Q: What chemical problem does this site on 7,8-dihydroneopterin aldolase, from a Chthoniobacterales bacterium, pose for a binder?

A: It mixes charged side chains with nonpolar ones and exposed backbone, so a partner must cover greasy surface without stranding polar groups. All structures here are modelled, and every effect on binding is a prediction rather than a measurement.

Q: These are the sequences, and every change I name is in the binder.

Target: MSHPAEIGDAIHIQDLELAGRVGVPDEERAKPQRLTLSITIWPSGGFRQLDDELGKTVNYAEVCREVKHFVSGRTDRLIETLAEEIAAELLRRFPIAQVRLELRKFVLPDAKHVAVRITRPPAKK

Starting 90-residue minibinder: GEMTLEEYYEKIKAMGLEDYYDEVVKKAEAKGASEEEILYLLDFAMEPPGKPGAEISRNELSSNLQFLLFLIREHEEDDDLSGVLDILRR

Backbone model:
Amino acid sequence: MSHPAEIGDAIHIQDLELAGRVGVPDEERAKPQRLTLSITIWPSGGFRQLDDELGKTVNYAEVCREVKHFVSGRTDRLIETLAEEIAAELLRRFPIAQVRLELRKFVLPDAKHVAVRITRPPAKK
Amino acid sequence: GEMTLEEYYEKIKAMGLEDYYDEVVKKAEAKGASEEEILYLLDFAMEPPGKPGAEISRNELSSNLQFLLFLIREHEEDDDLSGVLDILRR
């Protein structure tokens, strides 16, 4: 059973625009499509004792650049897989205790989007 | 690719999305885009992702137009649309 995202000091990025080549059909992956990604980051150190220094926190502009770069190099079939890999990359590159992602795809004619939501690492039992 | 700019405009307007059409065309023209390049962008916008030949819905068209605006913004420092077109064509 998954827990909701952690409570605590967090940085939230809403609906980062991405160009992604994802999908089960080959023709869907052949061309880029719009994705959006919302990202909640719980930094390892929180917000206390930052002394107003950028180097003491997670730089959200760098997070956005890293996500855009990472996604541009991928051709996953499933947005579930892409979300897993984005979370893993962010945890590897930045001092993040936990990240929550909502990755959206705009392929349903009668719905505004389909989304996958993950939190990594998963909440403790 | 067989439609004129006016025909694209009328289809997009019929779905209530003419403001997005106007913005895409205006920004492409500001980058020196030819009519052929603008028609390519609009043809891309009219194709539902992963469903070749299917009729596009308003939600899909709105999303595709927003995507084009995003791509143009990401390449704002470029002198032309070549970066945007390279992404769409690869």

My colleague thinks Phe44Leu, Glu47Ala and Glu74Gln together weaken binding relative to the start. Is that so?

A: Yes, the prediction is much weaker, with no reliable pose. Phe44 only grazes target Pro32, but Glu47 and Glu74 form salt bridges with target Lys31 and Lys68. Removing both charges may be the cost.

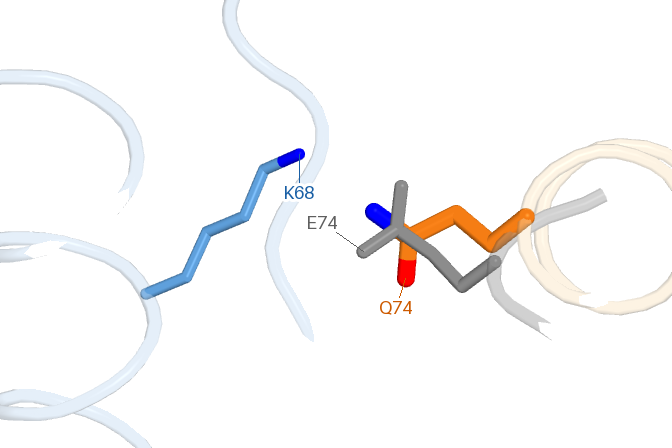
Glu74Gln beside target Lys68, with the old side chain gray, the new one orange and target residues blue. Dashes in these pictures mark polar contacts in a single prediction; the text follows the consensus of the predictions, so the two can differ.

Q: Do Ala30Glu, Glu47Ser and Pro52Gly make it a weaker binder?

A: Yes, weaker in the model, and its placement is uncertain. Binder Ala30 has no steady contact and Pro52 brushes target Glu27. Serine gives up the charge facing target Lys31, and glycine may loosen the loop.

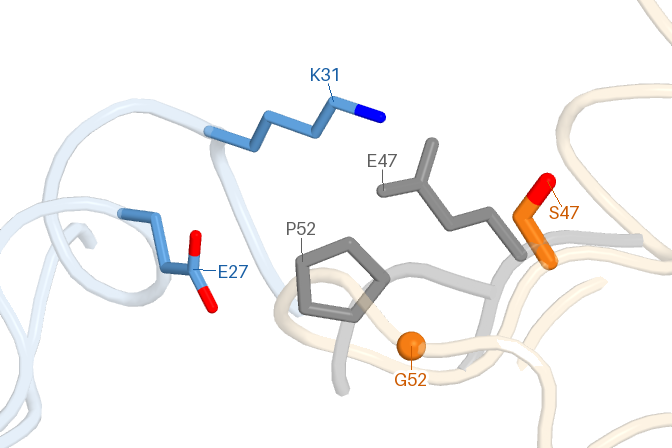
Glu47Ser and Pro52Gly with target Glu27 and Lys31.

Q: Would Glu60Trp, Ser63Trp and Arg90Trp help or hurt?

A: Hurt badly, by prediction, leaving no trustworthy pose. Ser63 hydrogen-bonds to target Arg34 and rests on Phe106, where tryptophan may not fit, though any of these bulky replacements could contribute.

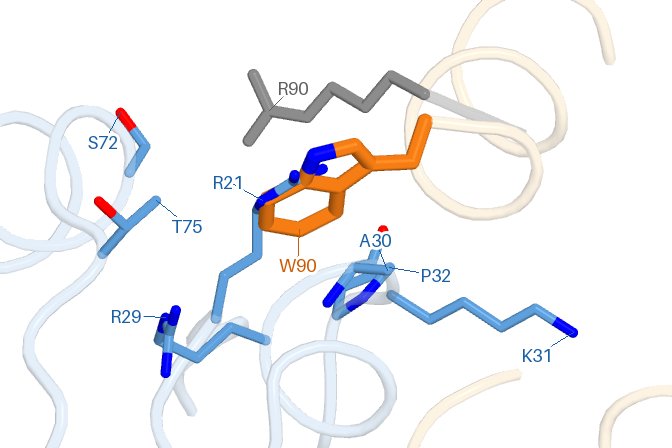
Arg90Trp laid onto the earlier pose, near target Arg21, Ala30 and Pro32.

Q: Suppose I introduce Glu60Gln and Ser63Asn. What happens to binding?

A: Predicted binding increases, making this the running best. Glu60 hardly touches the target, whereas Gln60 hydrogen-bonds to the backbone of target Val107 and packs against Pro109, perhaps because its amide can donate a hydrogen bond. Asn63 keeps serine's contacts. Elsewhere, binder Arg73 gains a salt bridge with target Glu17, and Ser57 a backbone bond to Pro109, while binder Lys51 loses its bond to Val107.

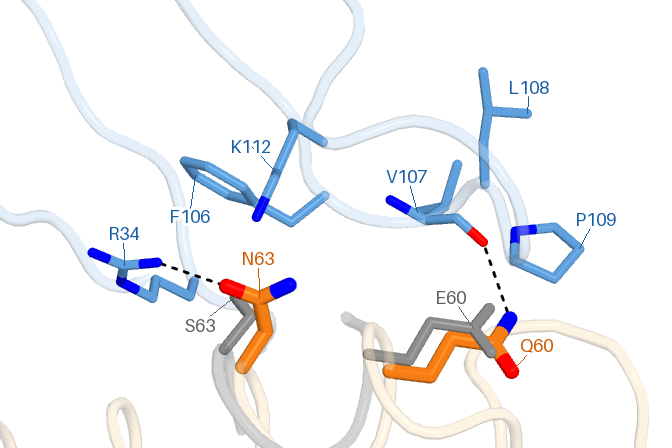
Ser63Asn and Glu60Gln with target Arg34, Phe106, Val107 and Pro109.

Q: Is my colleague right that adding Tyr40Glu, Gln66Arg and Phe67Leu gives poorer binding than the running best?

A: No, it is predicted to bind much more strongly and becomes the running best. Position 40 stays out of contact. Arg66, in helix 4, packs against target Arg34 despite their like charges, where glutamine only grazed it. Leu67 covers target Ala19, Pro32, Gln33 and Arg34, as phenylalanine did. The smaller residue may allow closer seating, since binder Phe44, Pro49 and Phe70 gain packing, but no change is isolated.

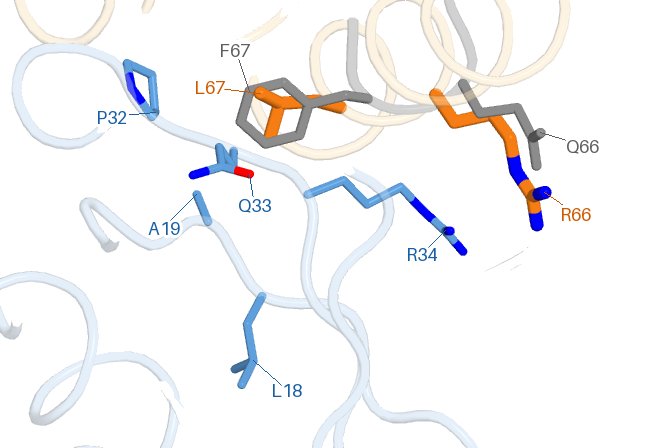
Phe67Leu and Gln66Arg with target Ala19, Pro32, Gln33 and Arg34.

Q: Do Leu61Ala and Asp78Glu weaken it?

A: No, predicted binding is about the same, and the running best stays. Neither position has steady target contact before or after. Binder Glu47 loses its salt bridge while Leu88 gains a backbone bond to target Lys31, so that bridge may be dispensable.

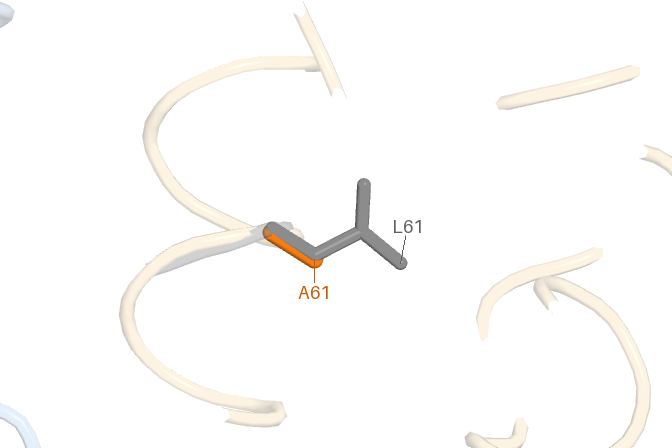
Leu61Ala, with no target residue close enough to draw.

Q: Would Gln60Ser, Leu67Asn and Phe70Trp help or hurt?

A: Hurt greatly, the model suggests, with no dependable pose. Serine probably cannot reach Gln60's backbone partner, asparagine puts a polar group on Leu67's packing surface, and tryptophan may crowd target Glu17, Leu18 and Ala19.

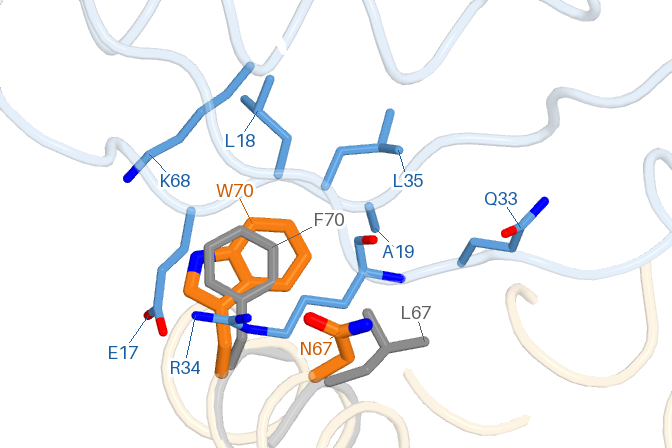
Phe70Trp and Leu67Asn laid onto the earlier pose, with target Glu17, Ala19 and Arg34.

Q: What happens with Pro49Leu and Phe70Tyr?

A: Predicted binding decreases. Both keep their packing, Leu49 also reaches target Lys31, and Tyr70 adds a hydrogen bond to the backbone of target Glu17. These contacts don't explain the decline, though proline may help shape its loop.

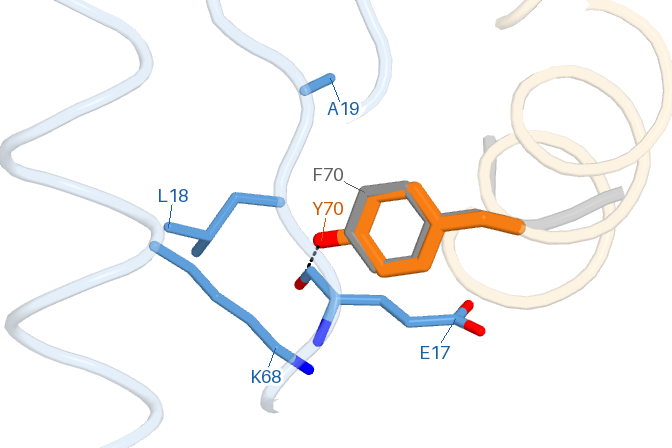
Phe70Tyr with target Glu17, Leu18 and Ala19.

Q: My colleague expects poorer binding from Phe44Tyr, Asn59Thr and Gln60Arg. Do you agree?

A: Yes, the prediction agrees. Tyr44 trades packing on target Pro32 for a bond to its backbone and contact with Lys31. However, Thr59 loses asparagine's bonds to the backbone of target Leu108 and Ala111, and Arg60 merely rests on Val107. The amides seem better matched to this loop.

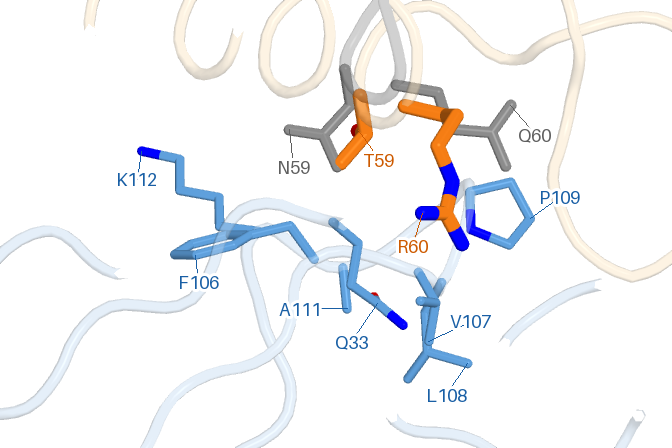
Asn59Thr and Gln60Arg with target Val107, Leu108, Pro109 and Ala111.

Q: Do Glu2Ile and Arg90Gln make it a weaker binder?

A: No, modelled binding is comparable, so neither is kept. Position 2 makes no steady contact. Gln90 replaces a like-charge encounter with target Arg21 by a hydrogen bond and packing, which looks favorable but brings no clear gain.

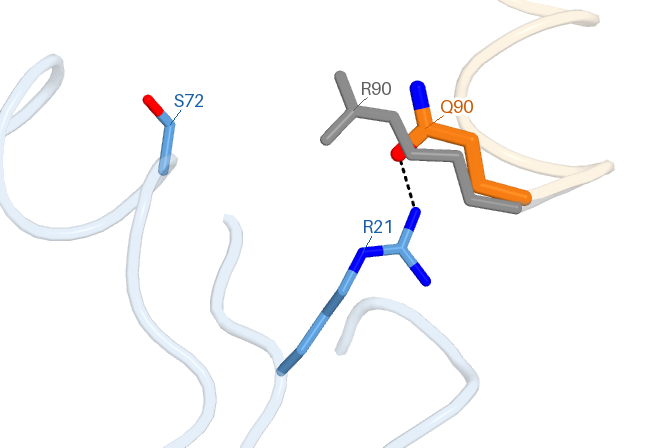
Arg90Gln with target Arg21 and Ser72.

Q: Would Glu47Tyr, Ser57Trp and Leu88Val help or hurt?

A: Hurt considerably, by prediction. Tyr47 loses touch with target Lys31, although Val88's backbone bonds to it. Trp57 rests on target Pro109 as serine did, but binder Pro49 and Gln60 lose packing, suggesting a disturbed fit along that loop.

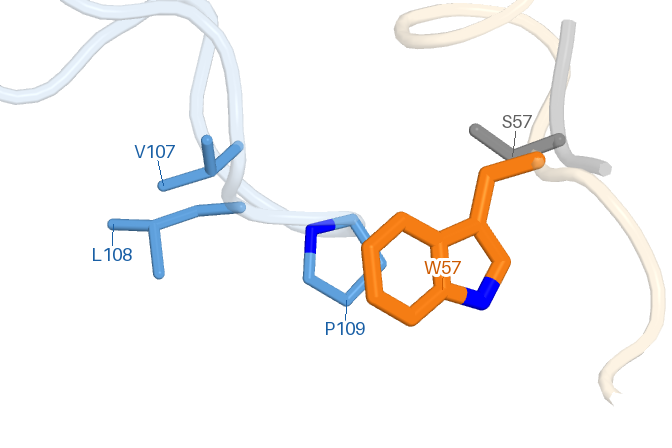
Ser57Trp with target Val107, Leu108 and Pro109.

Q: Suppose I introduce Glu47Lys and Gln60Arg. What follows?

A: Binding is expected to decrease. Lys47 now carries the same charge as its former partner, target Lys31, and makes no steady contact. Arg60 again lacks the backbone bond to target Val107, and binder Pro49 loses its packing.

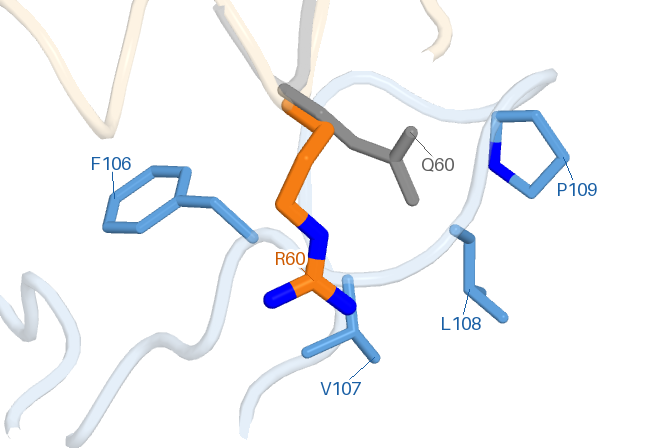
Gln60Arg with target Phe106, Val107 and Pro109.

Q: Is my colleague right that Leu67His with Glu74Asp binds more poorly than the running best?

A: Yes, far more poorly in the model, which finds no convincing pose. Histidine brings polarity to Leu67's seat by target Ala19 and Pro32, and aspartate shortens the reach toward target Lys68.

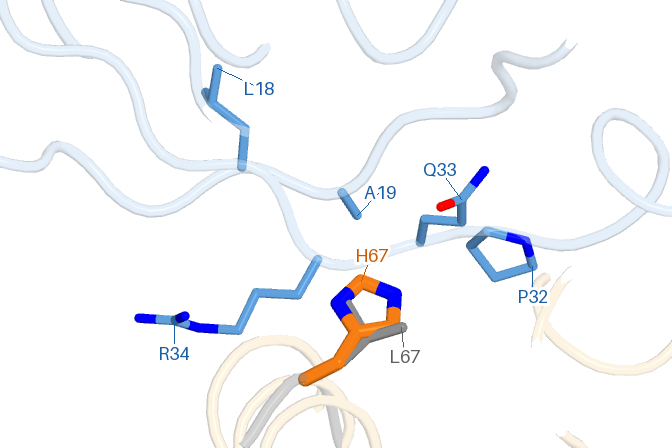
Leu67His laid onto the earlier pose, with target Ala19, Pro32 and Arg34.

Q: Do Phe44Met, Arg66Gly and Arg90His weaken binding?

A: Yes, the predicted loss is large. Met44 leaves target Pro32, Gly66 has no side chain to lay against Arg34, and His90 only skims target Ala30. Binder Leu67 also loses Pro32, and glycine may destabilize helix 4.

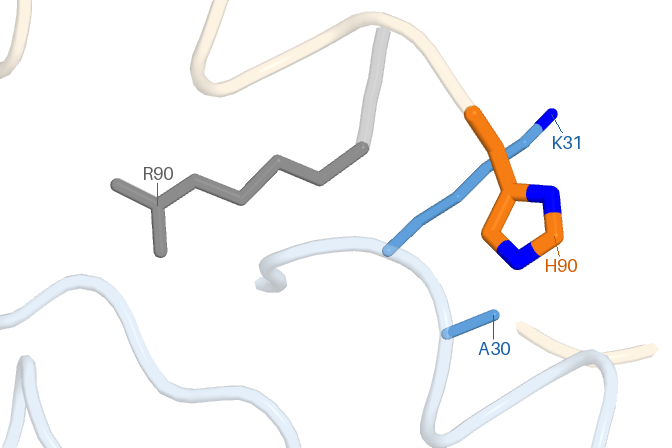
Arg90His near target Ala30 and Lys31, with the old binder laid onto the new pose.

Q: Would Arg66Trp and Phe70His help or hurt?

A: Hurt a great deal, as modelled. Trp66 keeps contact with target Arg34 and adds a hydrogen bond and packing with Glu17. His70 retains Glu17 but loses target Leu18 and Ala19, which may outweigh those additions.

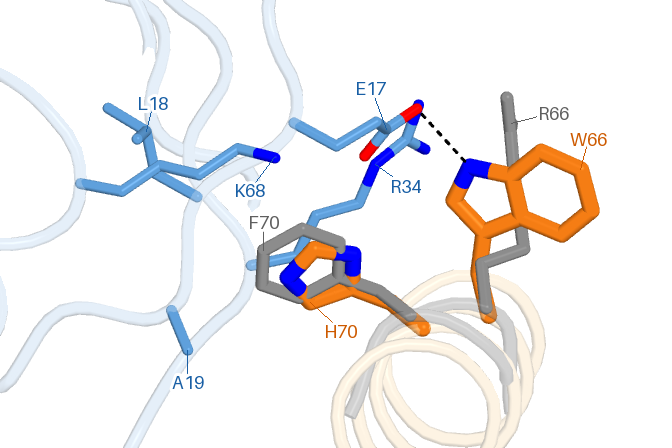
Phe70His and Arg66Trp with target Glu17, Leu18, Ala19 and Arg34.

Q: What happens if I introduce Arg66Tyr, Phe70Ile and Glu74Asp?

A: Predicted binding falls sharply. Tyr66 still meets target Arg34, and Asp74 keeps the salt bridge to Lys68, though not the packing. Ile70 loses target Leu18 and Ala19, suggesting that being nonpolar is not enough. Binder Arg73 also leaves target Glu17 and sits near the like-charged Lys68.

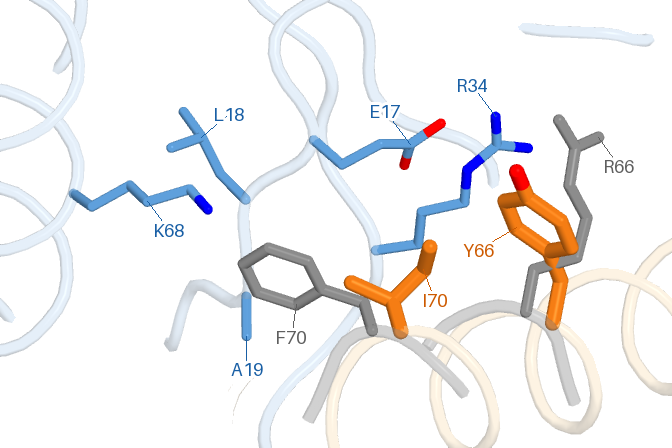
Phe70Ile and Arg66Tyr with target Glu17, Leu18, Ala19 and Arg34.

Q: My colleague thinks Ser57Ile, Ile87Asp and Arg90Trp give poorer binding. Is that true?

A: Yes, according to the prediction. Ile57 still touches target Pro109, but nearby binder Asn59 loses its bonds to the target backbone. Asp87, in helix 5, keeps a backbone bond to target Arg21 but gives up packing on Pro32. Trp90's new contacts with target Arg21 and Thr75 apparently don't compensate.

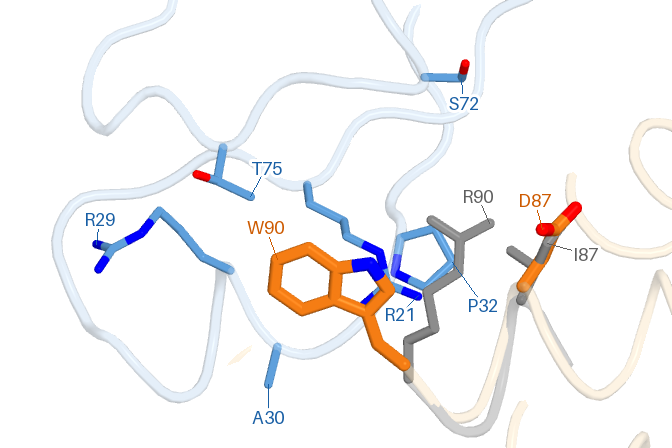
Arg90Trp and Ile87Asp with target Arg21, Pro32 and Thr75.

Q: Do Glu47His and Leu88His make it a weaker binder?

A: Yes, it is computed to be weaker. Neither histidine makes steady contact, whereas Glu47 paired with target Lys31 and Leu88 brushed Pro32. Binder Phe44 also leaves Pro32, and the backbone bond to target Arg21 shifts from binder Ile87 to Leu85.

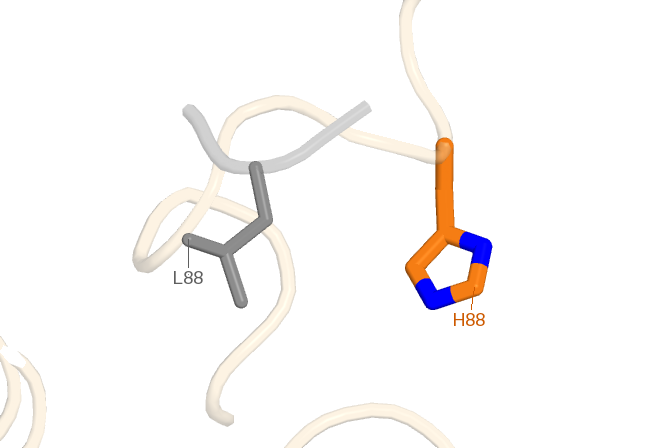
Leu88His, with the old binder laid onto the new pose and no target residue close enough to draw.

Q: Which candidate is best overall?

A: The one carrying Tyr40Glu, Glu60Gln, Ser63Asn, Gln66Arg and Phe67Leu. It is predicted to bind much better than the start, with a confidently modelled interface.

Final binder: GEMTLEEYYEKIKAMGLEDYYDEVVKKAEAKGASEEEILELLDFAMEPPGKPGAEISRNQLSNNLRLLLFLIREHEEDDDLSGVLDILRR

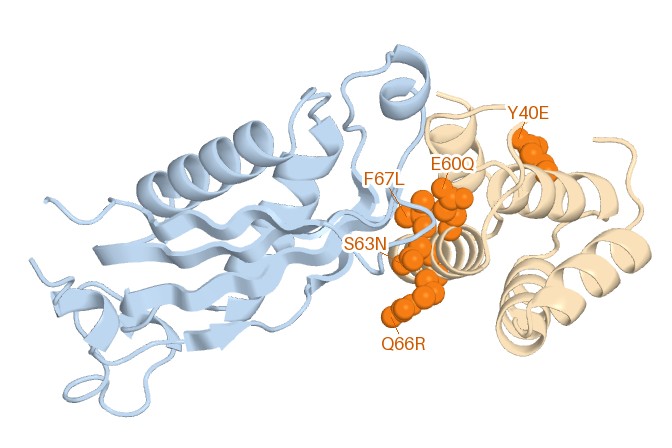
The whole final complex, with the target pale blue, the binder pale orange and side chains that differ from the start as orange spheres.

Q: What does this target want from a binder?

A: The predictions favor an interface built on helix 4, though changes always come in groups, so single positions are inferences. Binder Leu67 and Phe70 cover the target strands around Ala19 and Arg34, while Phe44 and Ile87 pack on target Pro32. Amides suit binder positions 59 and 60, bonding to the backbone of the target loop from Val107 to Ala111, and position 63, bonding to target Arg34. Binder Arg66 lies against that arginine despite its charge.

Around the edge, the models favor binder Arg73 opposite target Glu17, and Glu47 and Glu74 opposite target Lys31 and Lys68. Every candidate replacing Glu47 fares worse, although its salt bridge can lapse without a predicted penalty.

They argue against polar residues at binder position 67, glycine at 66, bulk at 57 or 63, arginine at 60, and even close relatives of Phe70. A new hydrogen bond alone does not promise stronger predicted binding, particularly when existing packing is lost.